The target was metal-independent phosphoserine phosphatase (IPSP) from Arabidopsis thaliana.

Target sequence: MGHEWIDAEREFKWSEDVKVESEVTEIVLVRHGETTWNAAGRIQGQIESDLNEVGLKQAVAIAERLGKEERPVAVYSSDLKRAKDTALMIAKTCFCPEVIEVPDLKERHVGSLQGLYWKEGAEKEPEAYSAFFSSQNDLEIPGGGESFDQLADRSMDALEQIAKKHKGERVIVVTHGGVLRAIYLRITQASSAGKLLNASVNVVHLRDQKWIIDSWSDVSHLSSVGFLQRGFDGDAKP

Starting nanobody, numbered sequentially along the chain: EVQLVESGGGVVQPGGSLRLSCAASGFTFSDYALYWYRQAAGIERELIARIYRGGSTNYVDSVKGRFTISRDNSENTMYLQMNSLRAEDTGLYYCAKESYRVYDSSGHTLEYFDYWGQGTLVTVSS

Predicted complex (target, then binder):
């Protein structure tokens, strides 16, 4: 039947009389490798696009880096092929026998923008374009798209569930630029997450029920492979 | 064990309303996103609404403005308020907890975890 999960009912009990646990859960968040649509400047959202030749090399580079670090106990991926293919490379190299699909880590649905080139979005879909860059966090993107709050809620829920299963352990999670931005902004309350480059490594810790950014947007493993200098979803500036 | 039990279906005239309930047990209800799906005869289930633990909701266009998903974490119950019902809304309505797959490192599916209720029938007849 199903596997017994790390028990979700096991909880830290927090009180002023209880010693603070020093246990740290480490989640290594990876943006998938470059796709053909990334290279073309074309908006994917939840539309599938394959890793291109550069993206495959980036996946190898990430996998080699993570294979030299402390072995993760699990590899998680969104249900989109570009993330799954990146995660499979990591799992193979890190000797993780399984990749666990997490549908709520799929990229933001960006409504009627999906399929357009970024340069034509303002002209062809002005309302959706404006909604995507809006600072109104509950504004849904026309055409079935998600608001920032909807994306961030599902992203944080997924992250929390993974962390509960892996207290004190290290896991890899392969996801997308919009999801990474939402996680960063929810953890830090900042106005910007910076550029979220393809194949970047982003490390968060959960310690004593508090999320901490350990490192963010690390592309040091890509010096010989290369990467697109323009990240998808660079911060929407107010 | 995870259990999801739908209720509140029935026969209603176009323009009418129904409230569906989903009673949940076997997991920490407040920790999970929950979903409503519907299935018309002879076609695949479609997701129509979701509610996240943070309170955000999402709807497909065909029900937006007419249906409202909500949850009561103290009663481990999710609801779907359906207003302005149309003949096209006829179908079997399921509540669900998120499903997912596990792959081996070569990309083959090892397991598929799927959590659904038994469904409750809504018939909108003119």
């Amino acid at each position: 039947m199903g596997h017994e999960w790390i028990d979700a009912e096991r909880e830290f009990k927090w009180s002023e009389d209880v010693k603070v646990e020093s246990e740290v859960t480490e989640i290594v968040l990876v943006r998938h490798g470059e796709t053909t649509w990334n290279a073309a400047g074309r908006i994917q959202g939840q539309i599938e696009s394959d890793l291109n030749e550069v993206g495959l090399k980036q996946a190898v580079a990430i996998a080699e880096r993570l294979g030299k670090e402390e072995r993760p106990v699990a590899v998680y991926s969104s249900d989109l092929k570009r993330a799954k293919d990146t995660a499979l490379m990591i799992a193979k190299t890190c000797f993780c026998p399984e990749v666990i699909e997490v549908p709520d880590l799929k990229e933001r649905h960006v409504g009627s923008l999906q399929g357009l080139y970024w340069k034509e979005g303002a002209e062809k879909e002005p309302e959706a374009y404006s909604a995507f860059f809006s600072s109104q966090n509950d504004l849904e993107i026309p055409g079935g798209g998600e608001s920032f709050d909807q994306l961030a809620d599902r992203s944080m829920d997924a992250l929390e569930q993974i962390a509960k299963k892996h207290k004190g352990e290290r896991v890899i999670v392969v996801t997308h630029g919009g999801v990474l931005r939402a996680i960063y902004l929810r953890i830090t309350q900042a106005s910007s997450a910076g550029k979220l480059l393809n194949a970047s490594v982003n490390v968060v810790h959960l310690r004593d029920q508090k999320w901490i950014i350990d490192s963010w947007s690390d592309v040091s493993h890509l010096s010989s492979v290369g990467f697109l200098q323009r990240g998808f979803d660079g911060d929407a500036k107010p | 064990e995870v259990q999801l039990v739908e209720s509140g279906g029935g026969v209603v005239q176009p323009g009418g309303s129904l409230r569906l309930s989903c009673a949940a047990s076997g997991f920490t209800f407040s920790d999970y996103a929950l979903y409503w799906y519907r299935q018309a005869a002879g076609i695949e289930r479609e997701l129509i609404a979701r509610i996240y633990r943070g309170g955000s909701t999402n709807y497909v266009d065909s029900v937006k403005g007419r249906f409202t998903i909500s949850r009561d974490n103290s009663e481990n119950t999710m609801y779907l308020q359906m207003n302005s019902l149309r003949a096209e809304d006829t179908g079997l309505y399921y509540c669900a907890k998120e499903s997912y797959r596990v792959y081996d490192s070569s990309g083959h599916t090892l397991e598929y975890f799927d959590y659904w209720g038994q469904g409750t029938l809504v018939t909108v007849s003119s």

All structures and binding effects described here were predicted computationally, and none was measured.

## Variant 1: R50S/E98R/Y100W

R50S in CDR2 was combined with E98R/Y100W in CDR3. In the starting nanobody, R50 grazed target E146, E98 lay against target P103 and hydrogen-bonded to the backbone of the like-charged D104, and Y100 rested on target E101 and P103. By the model, the variant was far more likely to bind, and it became the parent.

The pose shifted, and W100 settled among target Y76, I100, V102, Q161 and I162, a largely hydrophobic patch suited to an indole ring. Binder S50 had no stable contact and R98 only brushed target Q161, while binder Y52 and N58 gained hydrogen bonds to target D104 and E146, respectively. Better burial and relief of charge repulsion were both plausible causes, but no mutation could be credited alone.

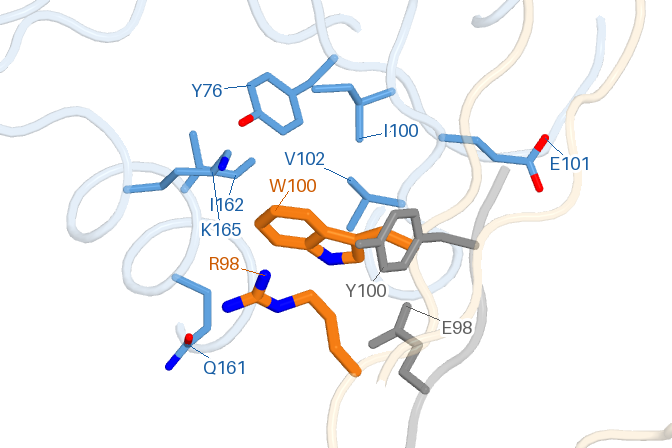
Y100W and E98R near target Y76, I100, V102, Q161 and I162, with old side chains in gray, new ones in orange and target residues in blue. These views use one predicted model apiece and draw its polar contacts as dashes; the discussion ignores those that don't recur across predictions.

## Variant 2: R98E/S99R

Both mutations lay in CDR3, where R98 had marginal contact with target Q161 and S99 with target P103. The pair was predicted to be beneficial and was carried forward.

In the shifted pose, the restored binder E98 formed a salt bridge with target K165. R99 lay against target P103 and paired with D104, despite the nearby positive charge of K106. Matching each side chain to an opposite charge probably explained the gain.

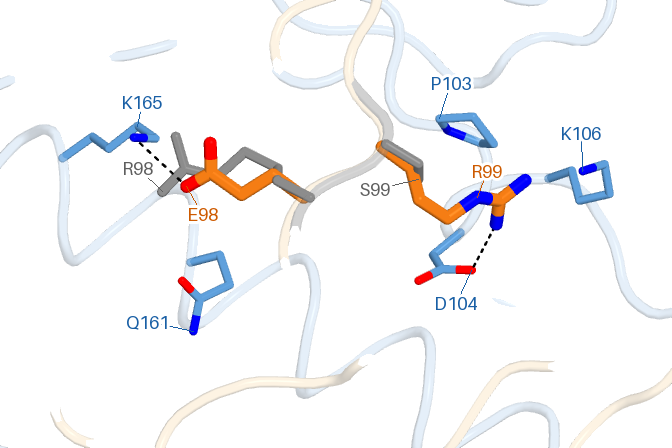
S99R and R98E with target P103, D104, K106, Q161 and K165.

## Variant 3: L110T/Y112S

Small polar residues replaced L110 and Y112 in CDR3, neither of which touched the target consistently. The predicted effect was neutral, so the parent was retained.

Neither new side chain engaged IPSP. Binder Y103 gained a hydrogen bond to the backbone of target K84, whereas R99 lost its contacts with target P103 and D104 and its unfavorable proximity to K106. These changes may have offset one another.

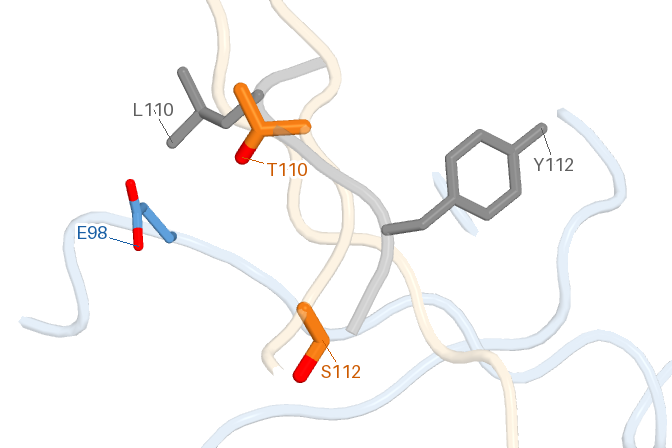
L110T and Y112S with target E98.

## Variant 4: G54N

G54N added a side chain to a CDR2 glycine that just reached target D153. The model judged this variant less likely to bind, and it was dropped.

N54 engaged D153 no more firmly. Binder R53 gained a salt bridge with target E160 but lost its backbone hydrogen bond to D157, and binder Y52 lost contact with target D153. Glycine may have permitted a loop conformation that asparagine disturbed.

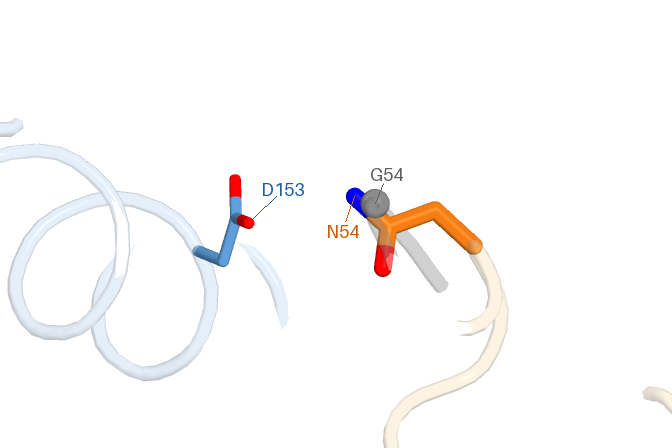
G54N beside target D153.

## Variant 5: S50R/W100Y

Two starting residues were restored. S50 in CDR2 had no persistent partner, while W100 in CDR3 contacted target Y76, I100, V102, Q161, I162 and K165. The reversion was predicted to be strongly deleterious and was not kept.

Y100 still touched target I100 and V102 and hydrogen-bonded to K165, but covered less of the patch. R50 formed a salt bridge with target D104, yet sat near the positive K106 and R154, and binder Y52 lost its contacts with target D104 and D157. The smaller ring, the intruding arginine or both could have outweighed the new polar bonds.

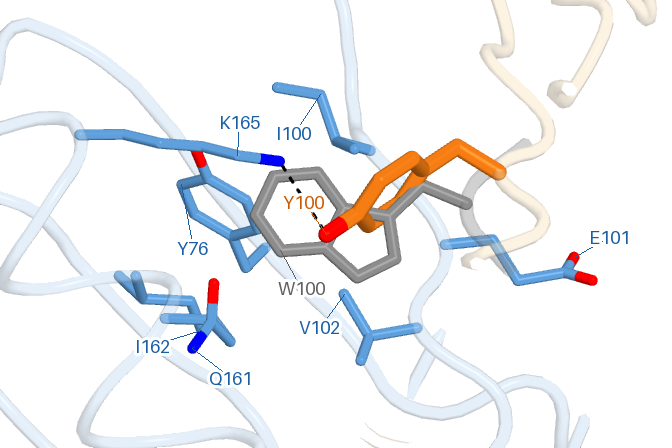
W100Y among target Y76, I100, V102, Q161, I162 and K165.

## Variant 6: S50R/R99K

S50R, at the noncontacting CDR2 serine, was next paired with R99K in CDR3. R99 had rested on target P103 and bridged to D104, close to K106. This variant was far less likely to bind, by the model, and the parent stood.

No reliable pose emerged, so new contacts could not be assigned. A second large loss involving R50, this time with W100 intact, suggested that arginine was poorly tolerated there, although R99K might also have contributed.

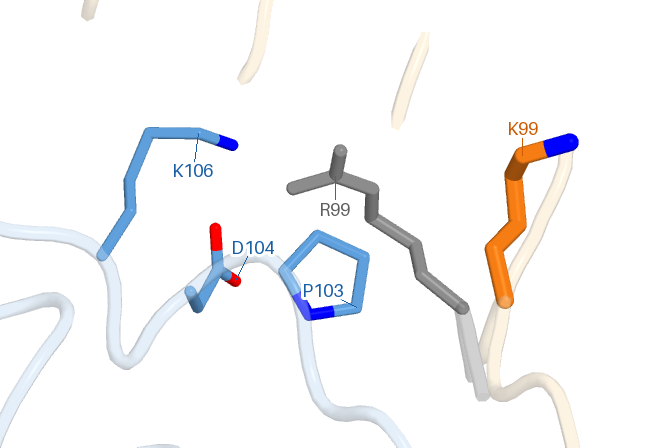
R99K with target P103, D104 and K106.

## Variant 7: Y112K

Lysine replaced Y112, a CDR3 residue without a stable target contact in the parent. The mutation was predicted to be slightly beneficial, and the variant became the parent.

K112 likewise found no partner, and the backbone hydrogen bond between binder S105 and target P97 disappeared. The contacts did not explain the small gain.

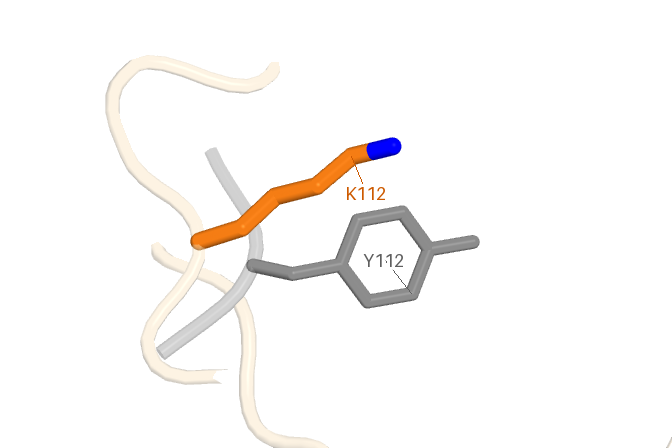
Y112K, with no target residue close enough to be drawn.

## Variant 8: L34M/S106T/H108K

L34 in CDR1 and S106 and H108 in CDR3 all lacked lasting contact with IPSP. Mutating them together was predicted to be neutral, leaving the parent unchanged.

The replacements also stayed out of the interface. Binder Y32 came against target K164, and binder F113 against target I100, without evident net benefit.

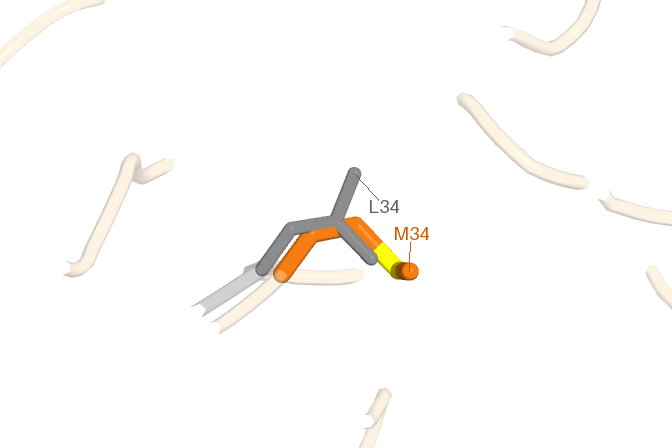
L34M, with no target residue within drawing distance.

## Variant 9: L34M/V60A

Here L34M accompanied the framework mutation V60A, and neither original residue had a regular partner on the target. The model found the variant about as likely to bind as the parent, which was kept.

M34 and A60 remained unengaged. The contacts of binder Y32 and F113 seen in variant 8 recurred, and binder R101 approached the like-charged target K84, changes that were apparently minor or compensating.

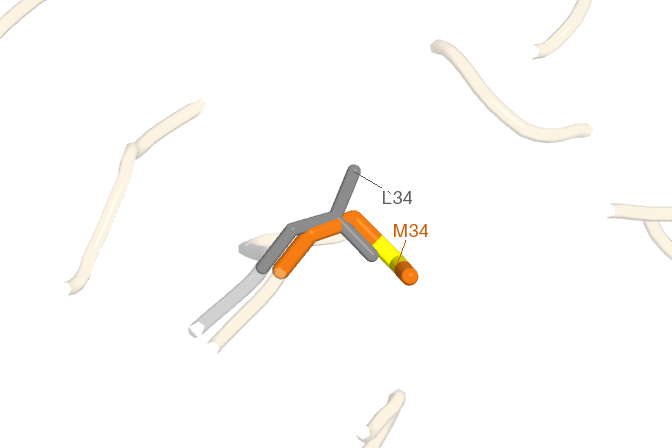
The L34M site, with no target residue near enough to show.

## Variant 10: L34M/S106E/H108K

The noncontacting positions of variant 8 were mutated again, now with glutamate at binder position 106. The prediction was neutral, and the mutations were set aside.

None of the new residues made steady contact with IPSP. The similar outcomes with threonine and glutamate suggested that charge at this position mattered little.

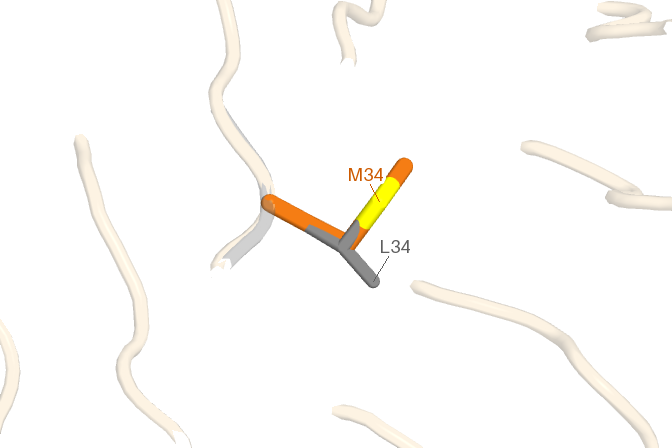
L34M in close-up, without any nearby target residue to draw.

## Variant 11: G55Y

G55Y placed an aromatic ring on a CDR2 glycine that skimmed target D153. By the model, binding was neither more nor less likely, and the parent remained.

Y55 also only grazed D153. Binder S56 lost backbone-mediated hydrogen bonds with target D149 and D153, and Y52 lost its contact with the latter. The contacts did not reveal why these losses carried no clear cost.

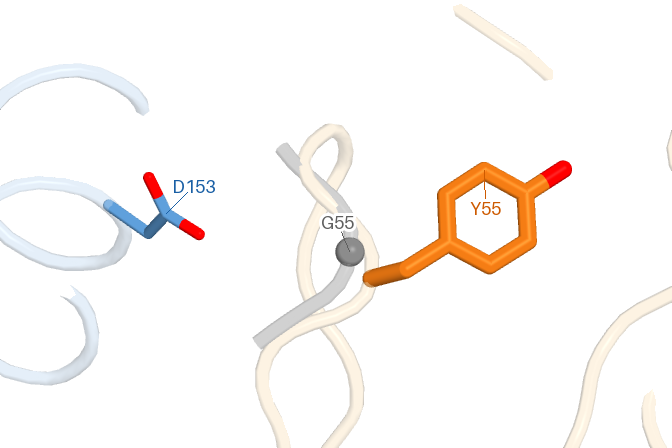
G55Y beside target D153.

## Variant 12: L34M/L110I

Two leucines without stable target contacts, L34 in CDR1 and L110 in CDR3, were replaced conservatively. The pair was predicted to be neutral and was not adopted.

I110 reached target E98, and the binder's N-terminus met target E4, although this brought binder E1 near a like charge. Losses elsewhere, including the hydrogen bond from binder Y103 to target S77, may have cancelled any gain.

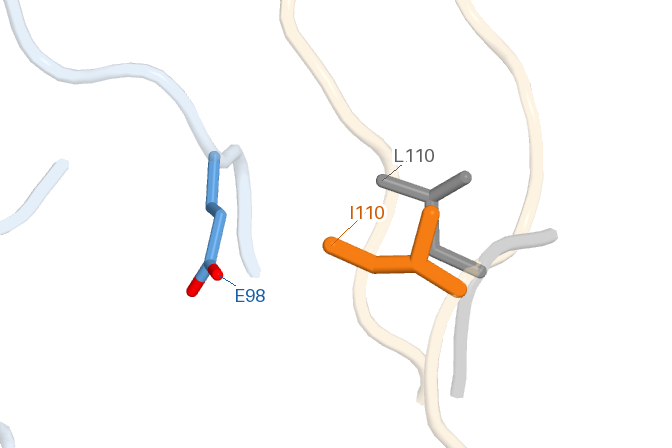
L110I next to target E98.

## Variant 13: L110T/K112Y

L110T was combined with a return to tyrosine at position 112. Neither L110 nor K112 in the parent's CDR3 held a steady contact. The variant was slightly more likely to bind, by the model, and replaced the parent.

T110 stayed free of the target, but Y112 now lay against target I100 and K165, and binder A33 met target D157. Because Y112 had lacked these contacts alongside L110, threonine may have helped the loop position the ring. Such context dependence would fit both the earlier benefit of Y112K and the neutrality of L110T/Y112S.

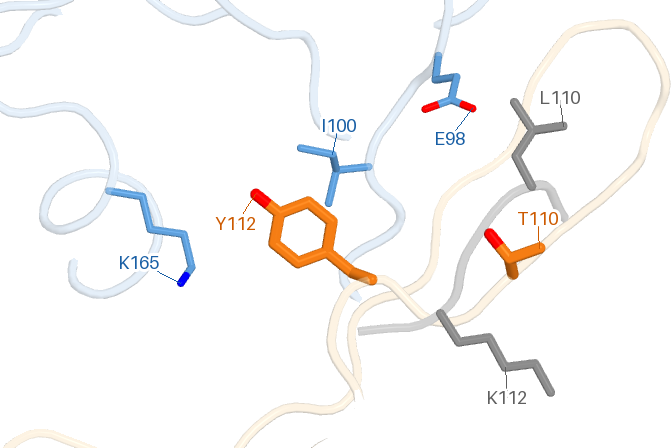
K112Y and L110T with target E98, I100 and K165.

## Variant 14: Y52S/Y112I

Y52 in CDR2 had hydrogen-bonded to target D104 and nestled against D104, D153, R154 and D157, while Y112 in CDR3 covered target I100 and K165. Replacing them with serine and isoleucine was predicted to be strongly deleterious, and the parent was retained.

The model could not place this binder with confidence. Serine is too short to reproduce a tyrosine's reach, and position 112 had tolerated other residues, so Y52S was the likelier cause, though it was not tested alone.

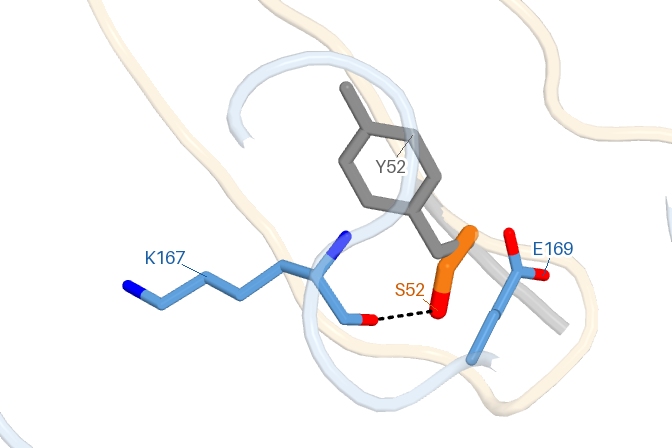
Y52S, with the old binder laid onto the new pose and target K167 and E169 drawn.

## The final design and the preferences of IPSP

Variant 13 was the best design overall. It differed from the start by R50S/S99R/Y100W/L110T and, by the model, was far more likely to bind, with a confidently predicted interface.

Final sequence: EVQLVESGGGVVQPGGSLRLSCAASGFTFSDYALYWYRQAAGIERELIASIYRGGSTNYVDSVKGRFTISRDNSENTMYLQMNSLRAEDTGLYYCAKERWRVYDSSGHTTEYFDYWGQGTLVTVSS

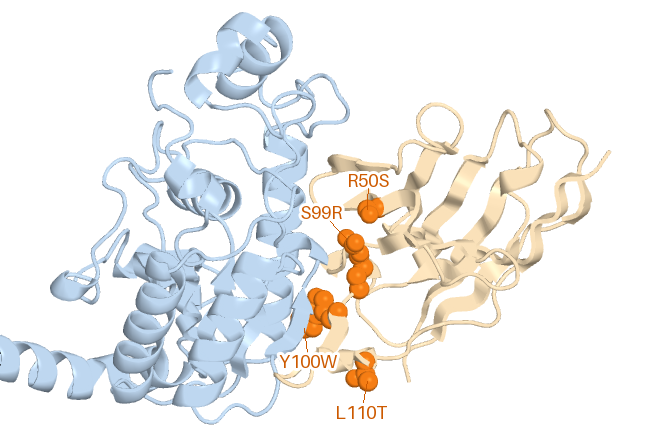
The final complex, with the target in pale blue, the binder in pale orange and side chains that differ from the start as orange spheres.

In CDR3, the predictions favored a large aromatic residue, W100, on the target patch around Y76, I100, V102 and I162. Beside it they favored complementary charges, with acidic binder E98 facing target K165 and basic R99 facing target D104. Binder R101 and Y103, never mutated, paired through their backbones with target E101 and V99. Tyrosine at binder position 112, together with T110, offered a smaller advantage.

In CDR2, the favored arrangement kept Y52 between target D104 and the helix bearing D153, R154 and D157, with a small serine at binder position 50 and glycine at 54. Polar binder residues R53, S56, T57 and N58 bonded along the target from E146 to D157, and binder D31 and K64 added salt bridges to target K164 and E140.

The predictions argued against asparagine at binder position 54 and, on the evidence of combined mutations only, against arginine at 50 and smaller side chains at 52 or 100. Mutations at positions that remained out of contact usually changed little, and an added contact did not by itself make predicted binding more likely.